Point mutations in a minibinder against threonine–tRNA ligase

The target is threonine–tRNA ligase from Bacteroidota, possibly just one domain of it.

Target sequence: MLEHYAGKFPLWISPLQVKILPISDKFMDYCKEILTQLNSKGIRAEIDDRSEKIGRKIRDTELAHIPYMFVVGEKEMNEKAVSLRIQGKGDQGSIPVSEIIADMKKSILERI

Starting binder: SIYERRLNRTSNSIRMAAEEDDYEFFIDIILEEKEKLGGELPIEFLRMLLKRFIYFLKEKAAQ

Folding the sequences together gives this model.
């Protein structure tokens, strides 16, 4: 039924809510820090740690219907941010992780 | 303009592509913008995307 009405699932129902995508291995420690923060808040997340081009990681994540995608580069690491992509809405820009977590917790609590 | 707004929103991804010399990712960004505009990418907007990518490549090279 849900598949017929949308190509997207509400955040609170998704088995995996966030995929974290480092552009290169250089950012892996920061990605693990983000993962720890998300898990501590009850947000279901995984890192795509494959040796793949970022474009491929993004496409695979979109095909898996994962609602939030965190793309991580050097500026993001230095600013404690991520480049946020939301399924169906696309690139939202570089946003501090603390702000995203607050917004996600609100969305989950309100079941929207 | 709508193109300026779209450029500003994707500027972060263009910067990331330039920082990593990832031309394939830059091409993916162009194709994504084309899709979002209904399958047509005006020459003016393509030029804006290219200029922004080149700007970031030059900025990186100056460091």
């Amino acid at each position: 039924m849900l598949e017929h009405y949308a190509g997207k699932f509400p955040l609170w129902i998704s088995p995996l809510q966030v995929k974290i995508l480092p552009i290169s291995d250089k950012f892996m420690d920061y990605c693990k820090e983000i993962l720890t923060q998300l898990n501590s808040k009850g947000i279901r997340a995984e890192i795509d740690d494959r040796s793949e081009k970022i474009g491929r990681k993004i496409r695979d994540t979109e095909l898996a219907h994962i609602p939030y995608m965190f793309v991580v580069g050097e500026k993001e690491m230095n600013e404690k941010a991520v480049s946020l992509r939301i399924q169906g809405k696309g690139d939202q820009g570089s946003i501090p992780v603390s702000e995203i977590i607050a917004d996600m917790k609100k969305s989950i609590l309100e079941r929207i | 303009s709508i193109y300026e707004r779209r450029l500003n929103r994707t500027s972060n991804s263009i910067r990331m592509a330039a920082e990593e010399d990832d031309y394939e990712f830059f091409i993916d960004i162009i194709l994504e913008e084309k899709e979002k505009l209904g399958g047509e990418l005006p020459i003016e907007f393509l030029r804006m995307l290219l200029k922004r990518f080149i700007y970031f490549l030059k900025e990186k090279a100056a460091q």

All structures and binding changes here come from a model's predictions for each variant, and none is measured.

Consider E40K, made on the starting binder as parent. Predicted affinity is neither raised nor lowered. Binder position 40 sits in a loop, where neither Glu nor Lys makes steady contact with the target, which probably explains why reversing the charge matters so little. The parent stays.

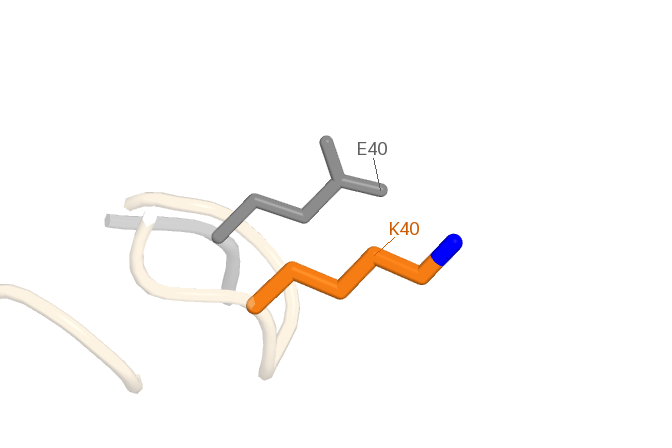
E40K, with no target residue near enough to draw; close-ups show the old side chain in gray, the new one in orange and target residues in blue. Throughout, dashed lines are the polar contacts of just the one model drawn; a bond that most other predictions lack is treated as absent in the text.

After N12S, the binder shows a large predicted gain in affinity over the parent. In the first helix, Asn12 hydrogen bonds to target Ser83 and rests against target Ser94. Ser12 keeps the bond and gives up the Ser94 contact. Nearby, binder Arg9 gains a backbone-to-backbone hydrogen bond with target Gly93, and binder Thr10 gains a hydrogen bond to target Asp91. My reading is that the shorter polar side chain lets the helix settle better against this stretch. N12S becomes the parent.

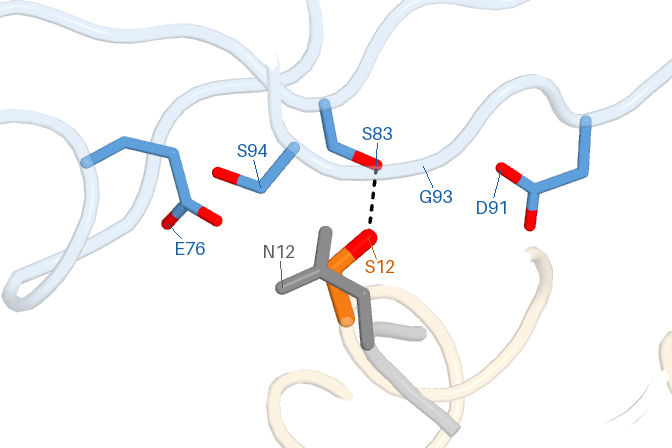
N12S beside target Glu76, Ser83, Asp91, Gly93 and Ser94.

If S13K is introduced, the predicted verdict is severe impairment. Ser13, also in the first helix, hydrogen bonds to target Arg85 and Asp91. With Lys there, the model cannot place the binder reliably. Lys might seem a natural partner for Asp91, but it is much longer than Ser and brings positive charge toward Arg85, either of which could be the trouble.

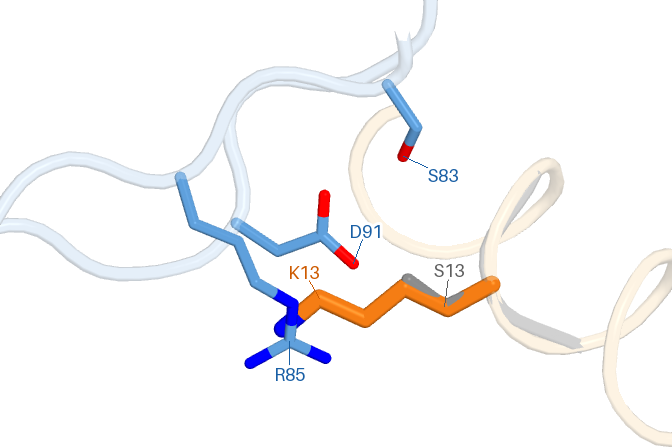
S13K overlaid on the parent's pose, with target Ser83, Arg85 and Asp91.

Variant F25Y behaves as a compromised binder in the prediction. Phe25, in the second helix, lies against target Ile54 and Ile58. Tyr keeps that packing and also touches target Gly55, while binder Ser13 loses its bond to target Arg85. The added hydroxyl finds no hydrogen bond on the target, so it may be a poor fit for this greasy patch. Phe stays.

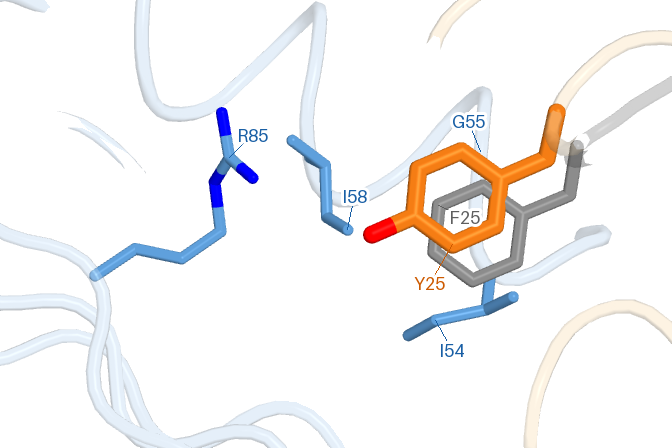
F25Y with target Ile54, Gly55, Ile58 and Arg85.

What happens to predicted binding with T10N is that it drops sharply. Thr10 in the first helix hydrogen bonds to target Asp91, which Asn only grazes. Binder Arg9 loses its backbone bond to target Gly93, and binder Ser12 trades target Ser83 for the backbone of Ser94. Both Thr and Asn are polar, so the exact reach of the hydroxyl seems to matter.

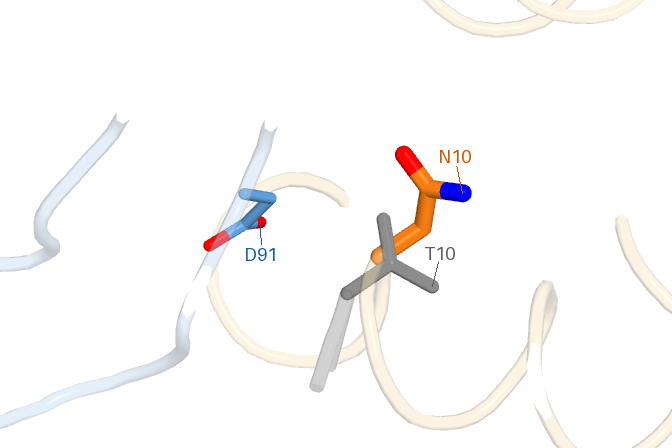
T10N next to target Asp91.

Next is E32R, and predicted binding worsens greatly. Glu32, in the second helix, forms a salt bridge with target Arg85 while sitting near the like-charged target Glu62. Arg does pair with Glu62, but it is now close to target Arg59 and Arg85. The bonds from binder Arg9 and Thr10 to target Gly93 and Asp91 also disappear. Pairing with Arg85 appears to be worth more than relieving the repulsion from Glu62.

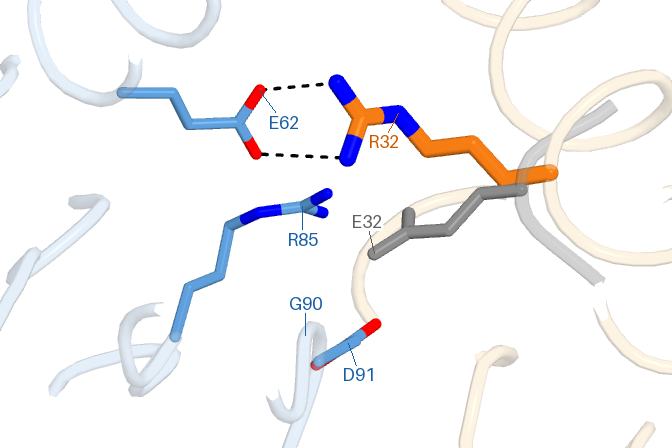
E32R with target Glu62, Arg85, Gly90 and Asp91.

Consider E20Q. Relative to the parent, predicted affinity is raised. Glu20, at the end of the first helix, simply leans on target Ile23. Gln hydrogen bonds to the backbone of target Ile23 and Ile54 and nestles against Ile54. An amide can both donate and accept hydrogen bonds and carries no charge to bury, which likely suits this spot better than a carboxylate.

The first helix rearranges its contacts too. Ser12 switches from target Ser83 to Glu76, Ser13 lets go of target Arg85, and Arg9 exchanges its bond to target Gly93 for contact with Asp91. The parent is now N12S/E20Q.

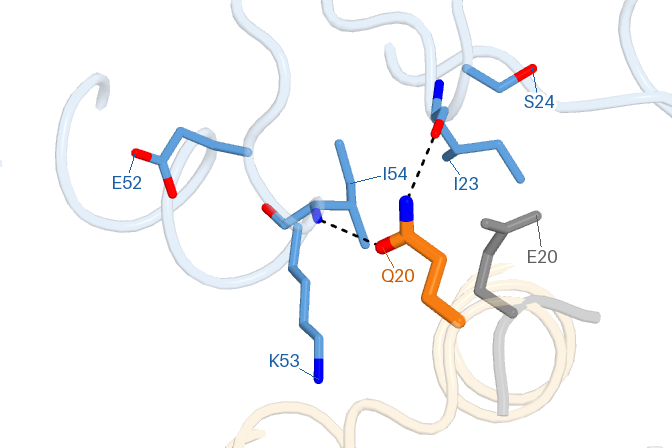
E20Q among target Ile23, Ser24, Glu52, Lys53 and Ile54.

After E40K on this new parent, the binder shows predicted parity in affinity. The loop residue again has no lasting contact with the target as either Glu or Lys, and the mutation is not kept.

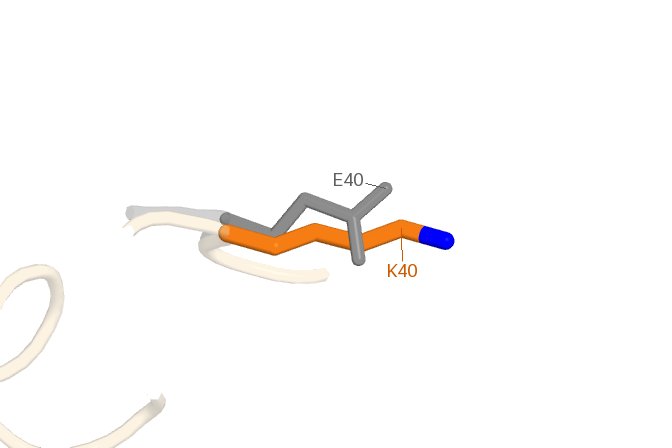
E40K, with no target residue within drawing range.

If S11E is introduced, the model's verdict on binding is impairment. Neither side chain at this first-helix position holds a contact with the target, so the effect is presumably indirect. The neighboring Thr10 loses its bond to target Asp91, although binder Lys36 gains one to that residue's backbone. The contacts do not say why.

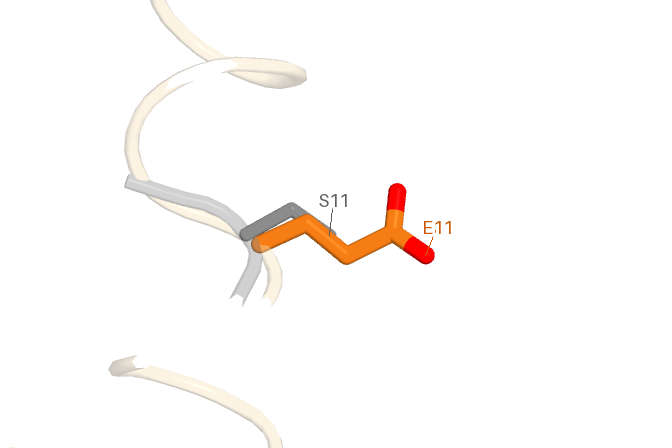
S11E, with no target residue close enough to show.

Variant R9F is predicted to be a badly compromised binder. Arg9 in the first helix lies along target Asp91 and Gln92, whereas Phe only brushes those residues and Gly93. The bond from binder Thr10 to Asp91 goes as well. A flexible, positive side chain plausibly suits this polar, acidic loop better than a rigid nonpolar ring.

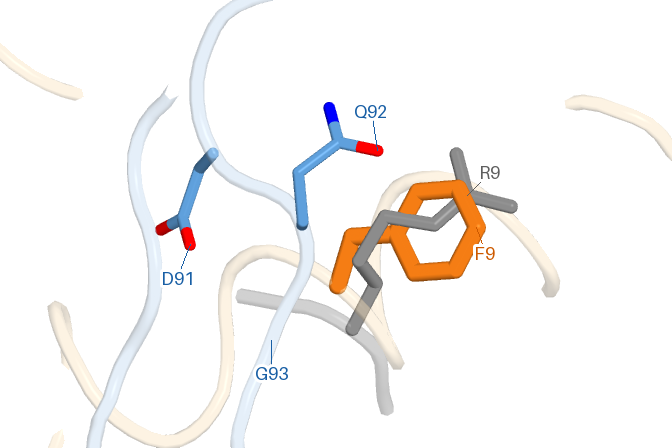
R9F beside target Asp91, Gln92 and Gly93.

With F25L, predicted binding stays put. Phe25 in this parent covers target Ile54, Gly55 and Ile58. Leu keeps the latter two, and binder Ser13 regains its bond to target Arg85. Taken with the Tyr result, this suggests that the position needs a nonpolar side chain but not necessarily an aromatic one. The parent keeps Phe.

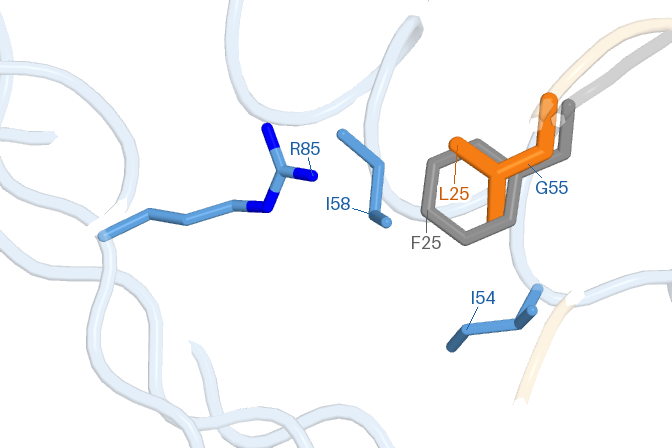
F25L with target Ile54, Gly55, Ile58 and Arg85.

Next is D22Y, and binding is predicted to worsen drastically. Asp22, in the loop between the first two helices, sits against target Lys53 and hydrogen bonds to the backbone of target Gly55. The Tyr variant has no dependable modelled placement. Gly55 is near the start of a target helix, where a short carboxylate can accept a bond from an exposed backbone NH, a job that a bulky ring probably cannot take over.

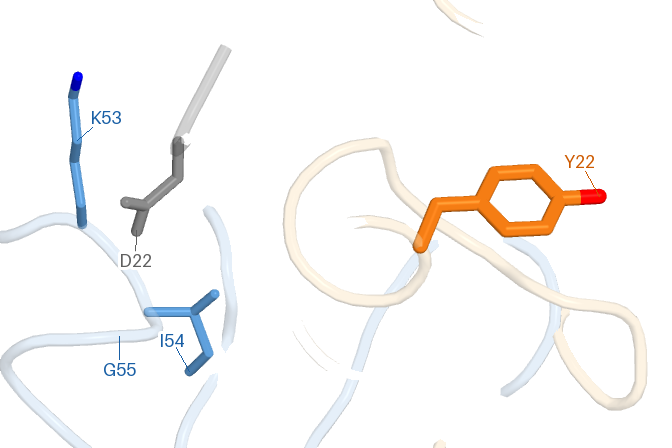
D22Y superimposed on the parent's pose, with target Lys53, Ile54 and Gly55.

Consider D22E. Predicted affinity is greatly lowered relative to the parent. Glu still touches target Lys53, but its backbone partner is target Ile54 instead of Gly55. Binder Gln20 loses its bonds to the backbone of target Ile23 and Ile54, and binder Ser12 loses target Glu76. Charge alone is not enough, then. Both replacements are longer than Asp, so reach looks like the constraint, and Glu may compete with Gln20 for Ile54.

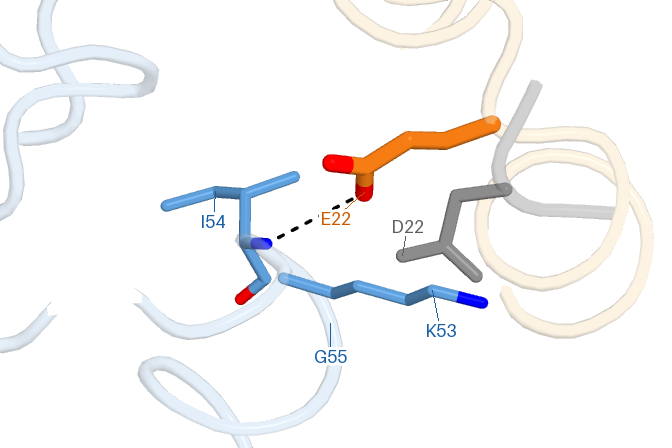
D22E with target Lys53, Ile54 and Gly55.

After R15Y, the binder shows a predicted gain in affinity. Arg15 in the first helix rests against target Lys75, while Tyr makes no steady target contact. Elsewhere, binder Glu32 comes up against target Gly90 and binder Lys36 bonds to the backbone of target Asp91, while binder Arg9 and Met16 lose touch with target Asp91 and Glu76, respectively. Removing a positive charge beside Lys75 may help, but nothing shows that the ring itself contributes. The parent becomes N12S/R15Y/E20Q.

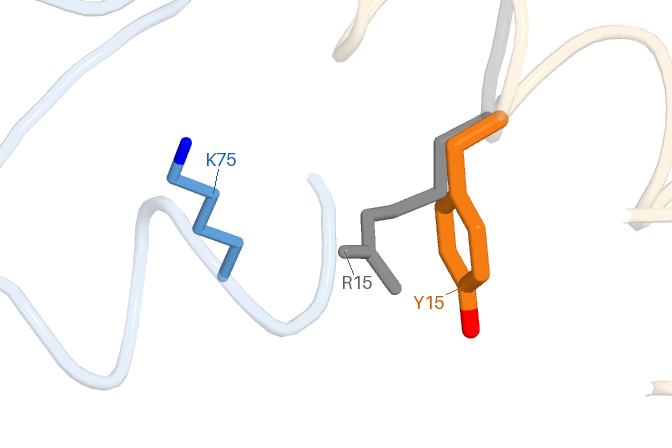
R15Y near target Lys75.

If D21W is introduced, the expected verdict for binding is severe impairment. This loop position hardly reaches target Lys53 as either Asp or Trp. However, the adjacent Asp22 loses its bond to the backbone of target Gly55, so the mutation may distort the loop that positions it.

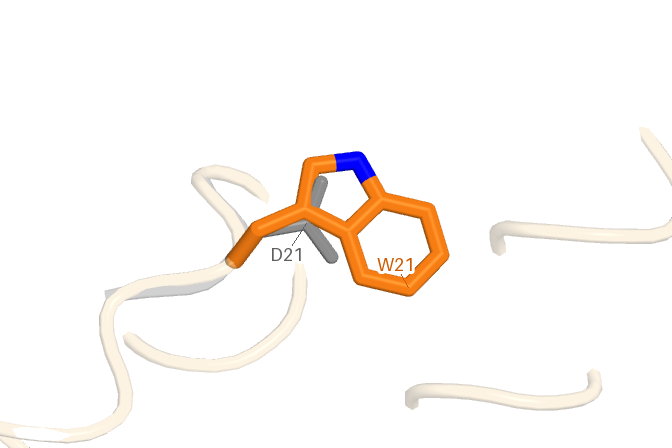
D21W, with no target residue near enough to draw.

Variant F25Y, made on the current parent, again behaves as a weaker binder in the model. Tyr covers target Ile54, Gly55 and Ile58 just as Phe does, but binder Thr10 loses its bond to target Asp91 and binder Glu32 leaves target Gly90. A loss on both backgrounds supports the idea that the hydroxyl is unwelcome.

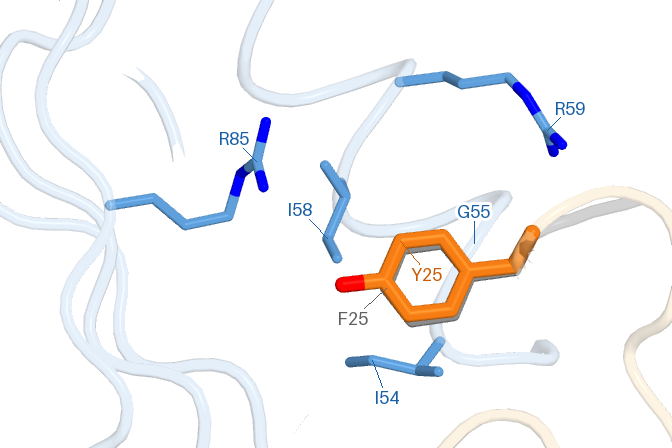
F25Y with target Ile54, Gly55, Ile58, Arg59 and Arg85.

With D21A, predicted binding falls steeply. Asp21 makes only glancing contact with target Lys53, yet the Ala variant cannot be docked with confidence. Since both a large and a small replacement fare badly, bulk alone is not the explanation. Asp21 may shape the loop or offer longer-range attraction to Lys53, though the contacts cannot settle this.

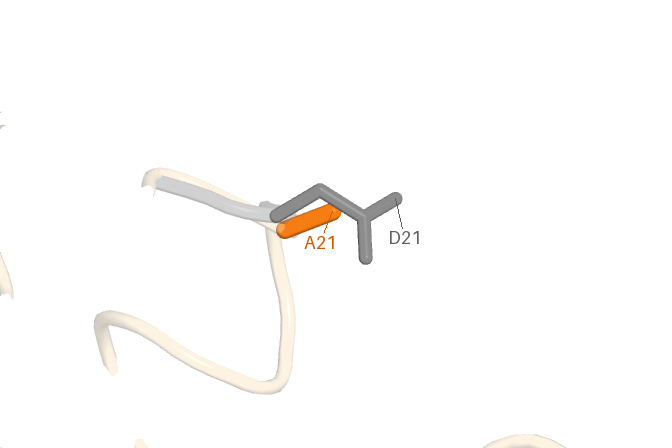
D21A, with no target residue in drawing range.

Next is Q20G, and predicted binding worsens. Gln20 bonds to the backbone of target Ile23 and Ile54 and fits against target Lys53 and Ile54. Gly only skims Ile23 and Lys53, and the binder shifts on the target. Binder Ser12 and Ser13 find target Asp91 and Arg85, respectively, but the earlier contacts of binder Arg9, Thr10 and Ser12 are lost. Gln outdoes both Glu and Gly here, which points to its amide as the useful feature. The parent stays.

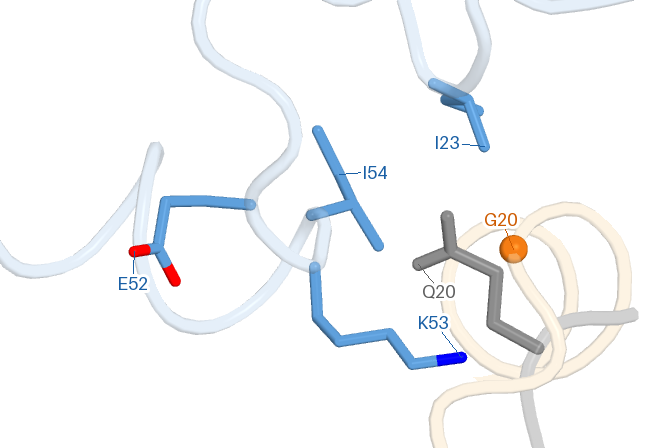
Q20G among target Ile23, Glu52, Lys53 and Ile54.

The best design overall is N12S/R15Y/E20Q, with a confidently modelled interface and far better predicted binding than the starting binder.

Final binder: SIYERRLNRTSSSIYMAAEQDDYEFFIDIILEEKEKLGGELPIEFLRMLLKRFIYFLKEKAAQ

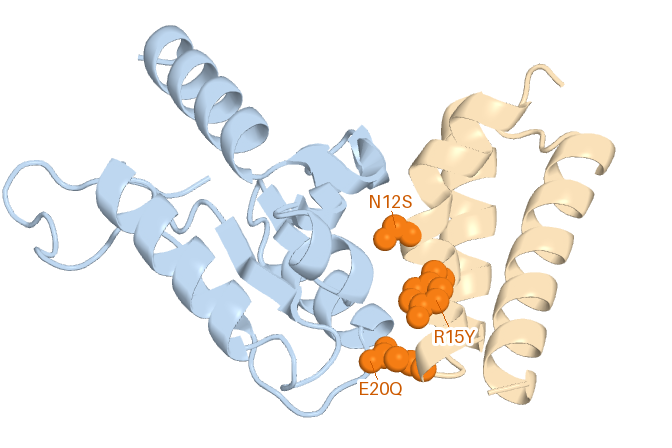
The final complex, with the target in pale blue, the binder in pale orange and the side chains that differ from the start as orange spheres.

Around target Asp91 and Gln92, the predictions favor Arg at binder position 9 and small hydroxyl side chains at 10 and 13. Ser is also preferred at 12, where it ends up bonded to target Glu76. Position 32 favors an acid that pairs with target Arg85, and binder Lys36, which was never varied, reaches the backbone of Asp91.

The hydrophobic contacts come from binder Met16, also never varied, on target Ile23, Val71 and Val72, and from position 25 on target Ile54, Gly55 and Ile58, where Phe and Leu do about equally well. Next to these, the model favors Gln20 and the short Asp22 for bonding to the target backbone, along with Asp21 despite its scant contact.

The changes to avoid, by these predictions, are Phe at 9, Asn at 10, Glu at 11, Lys at 13, Glu or Gly at 20, Tyr at 25, Arg at 32 and replacement of either Asp21 or Asp22. Near target Lys75, Tyr is preferred to Arg at binder position 15, while position 40 takes either charge.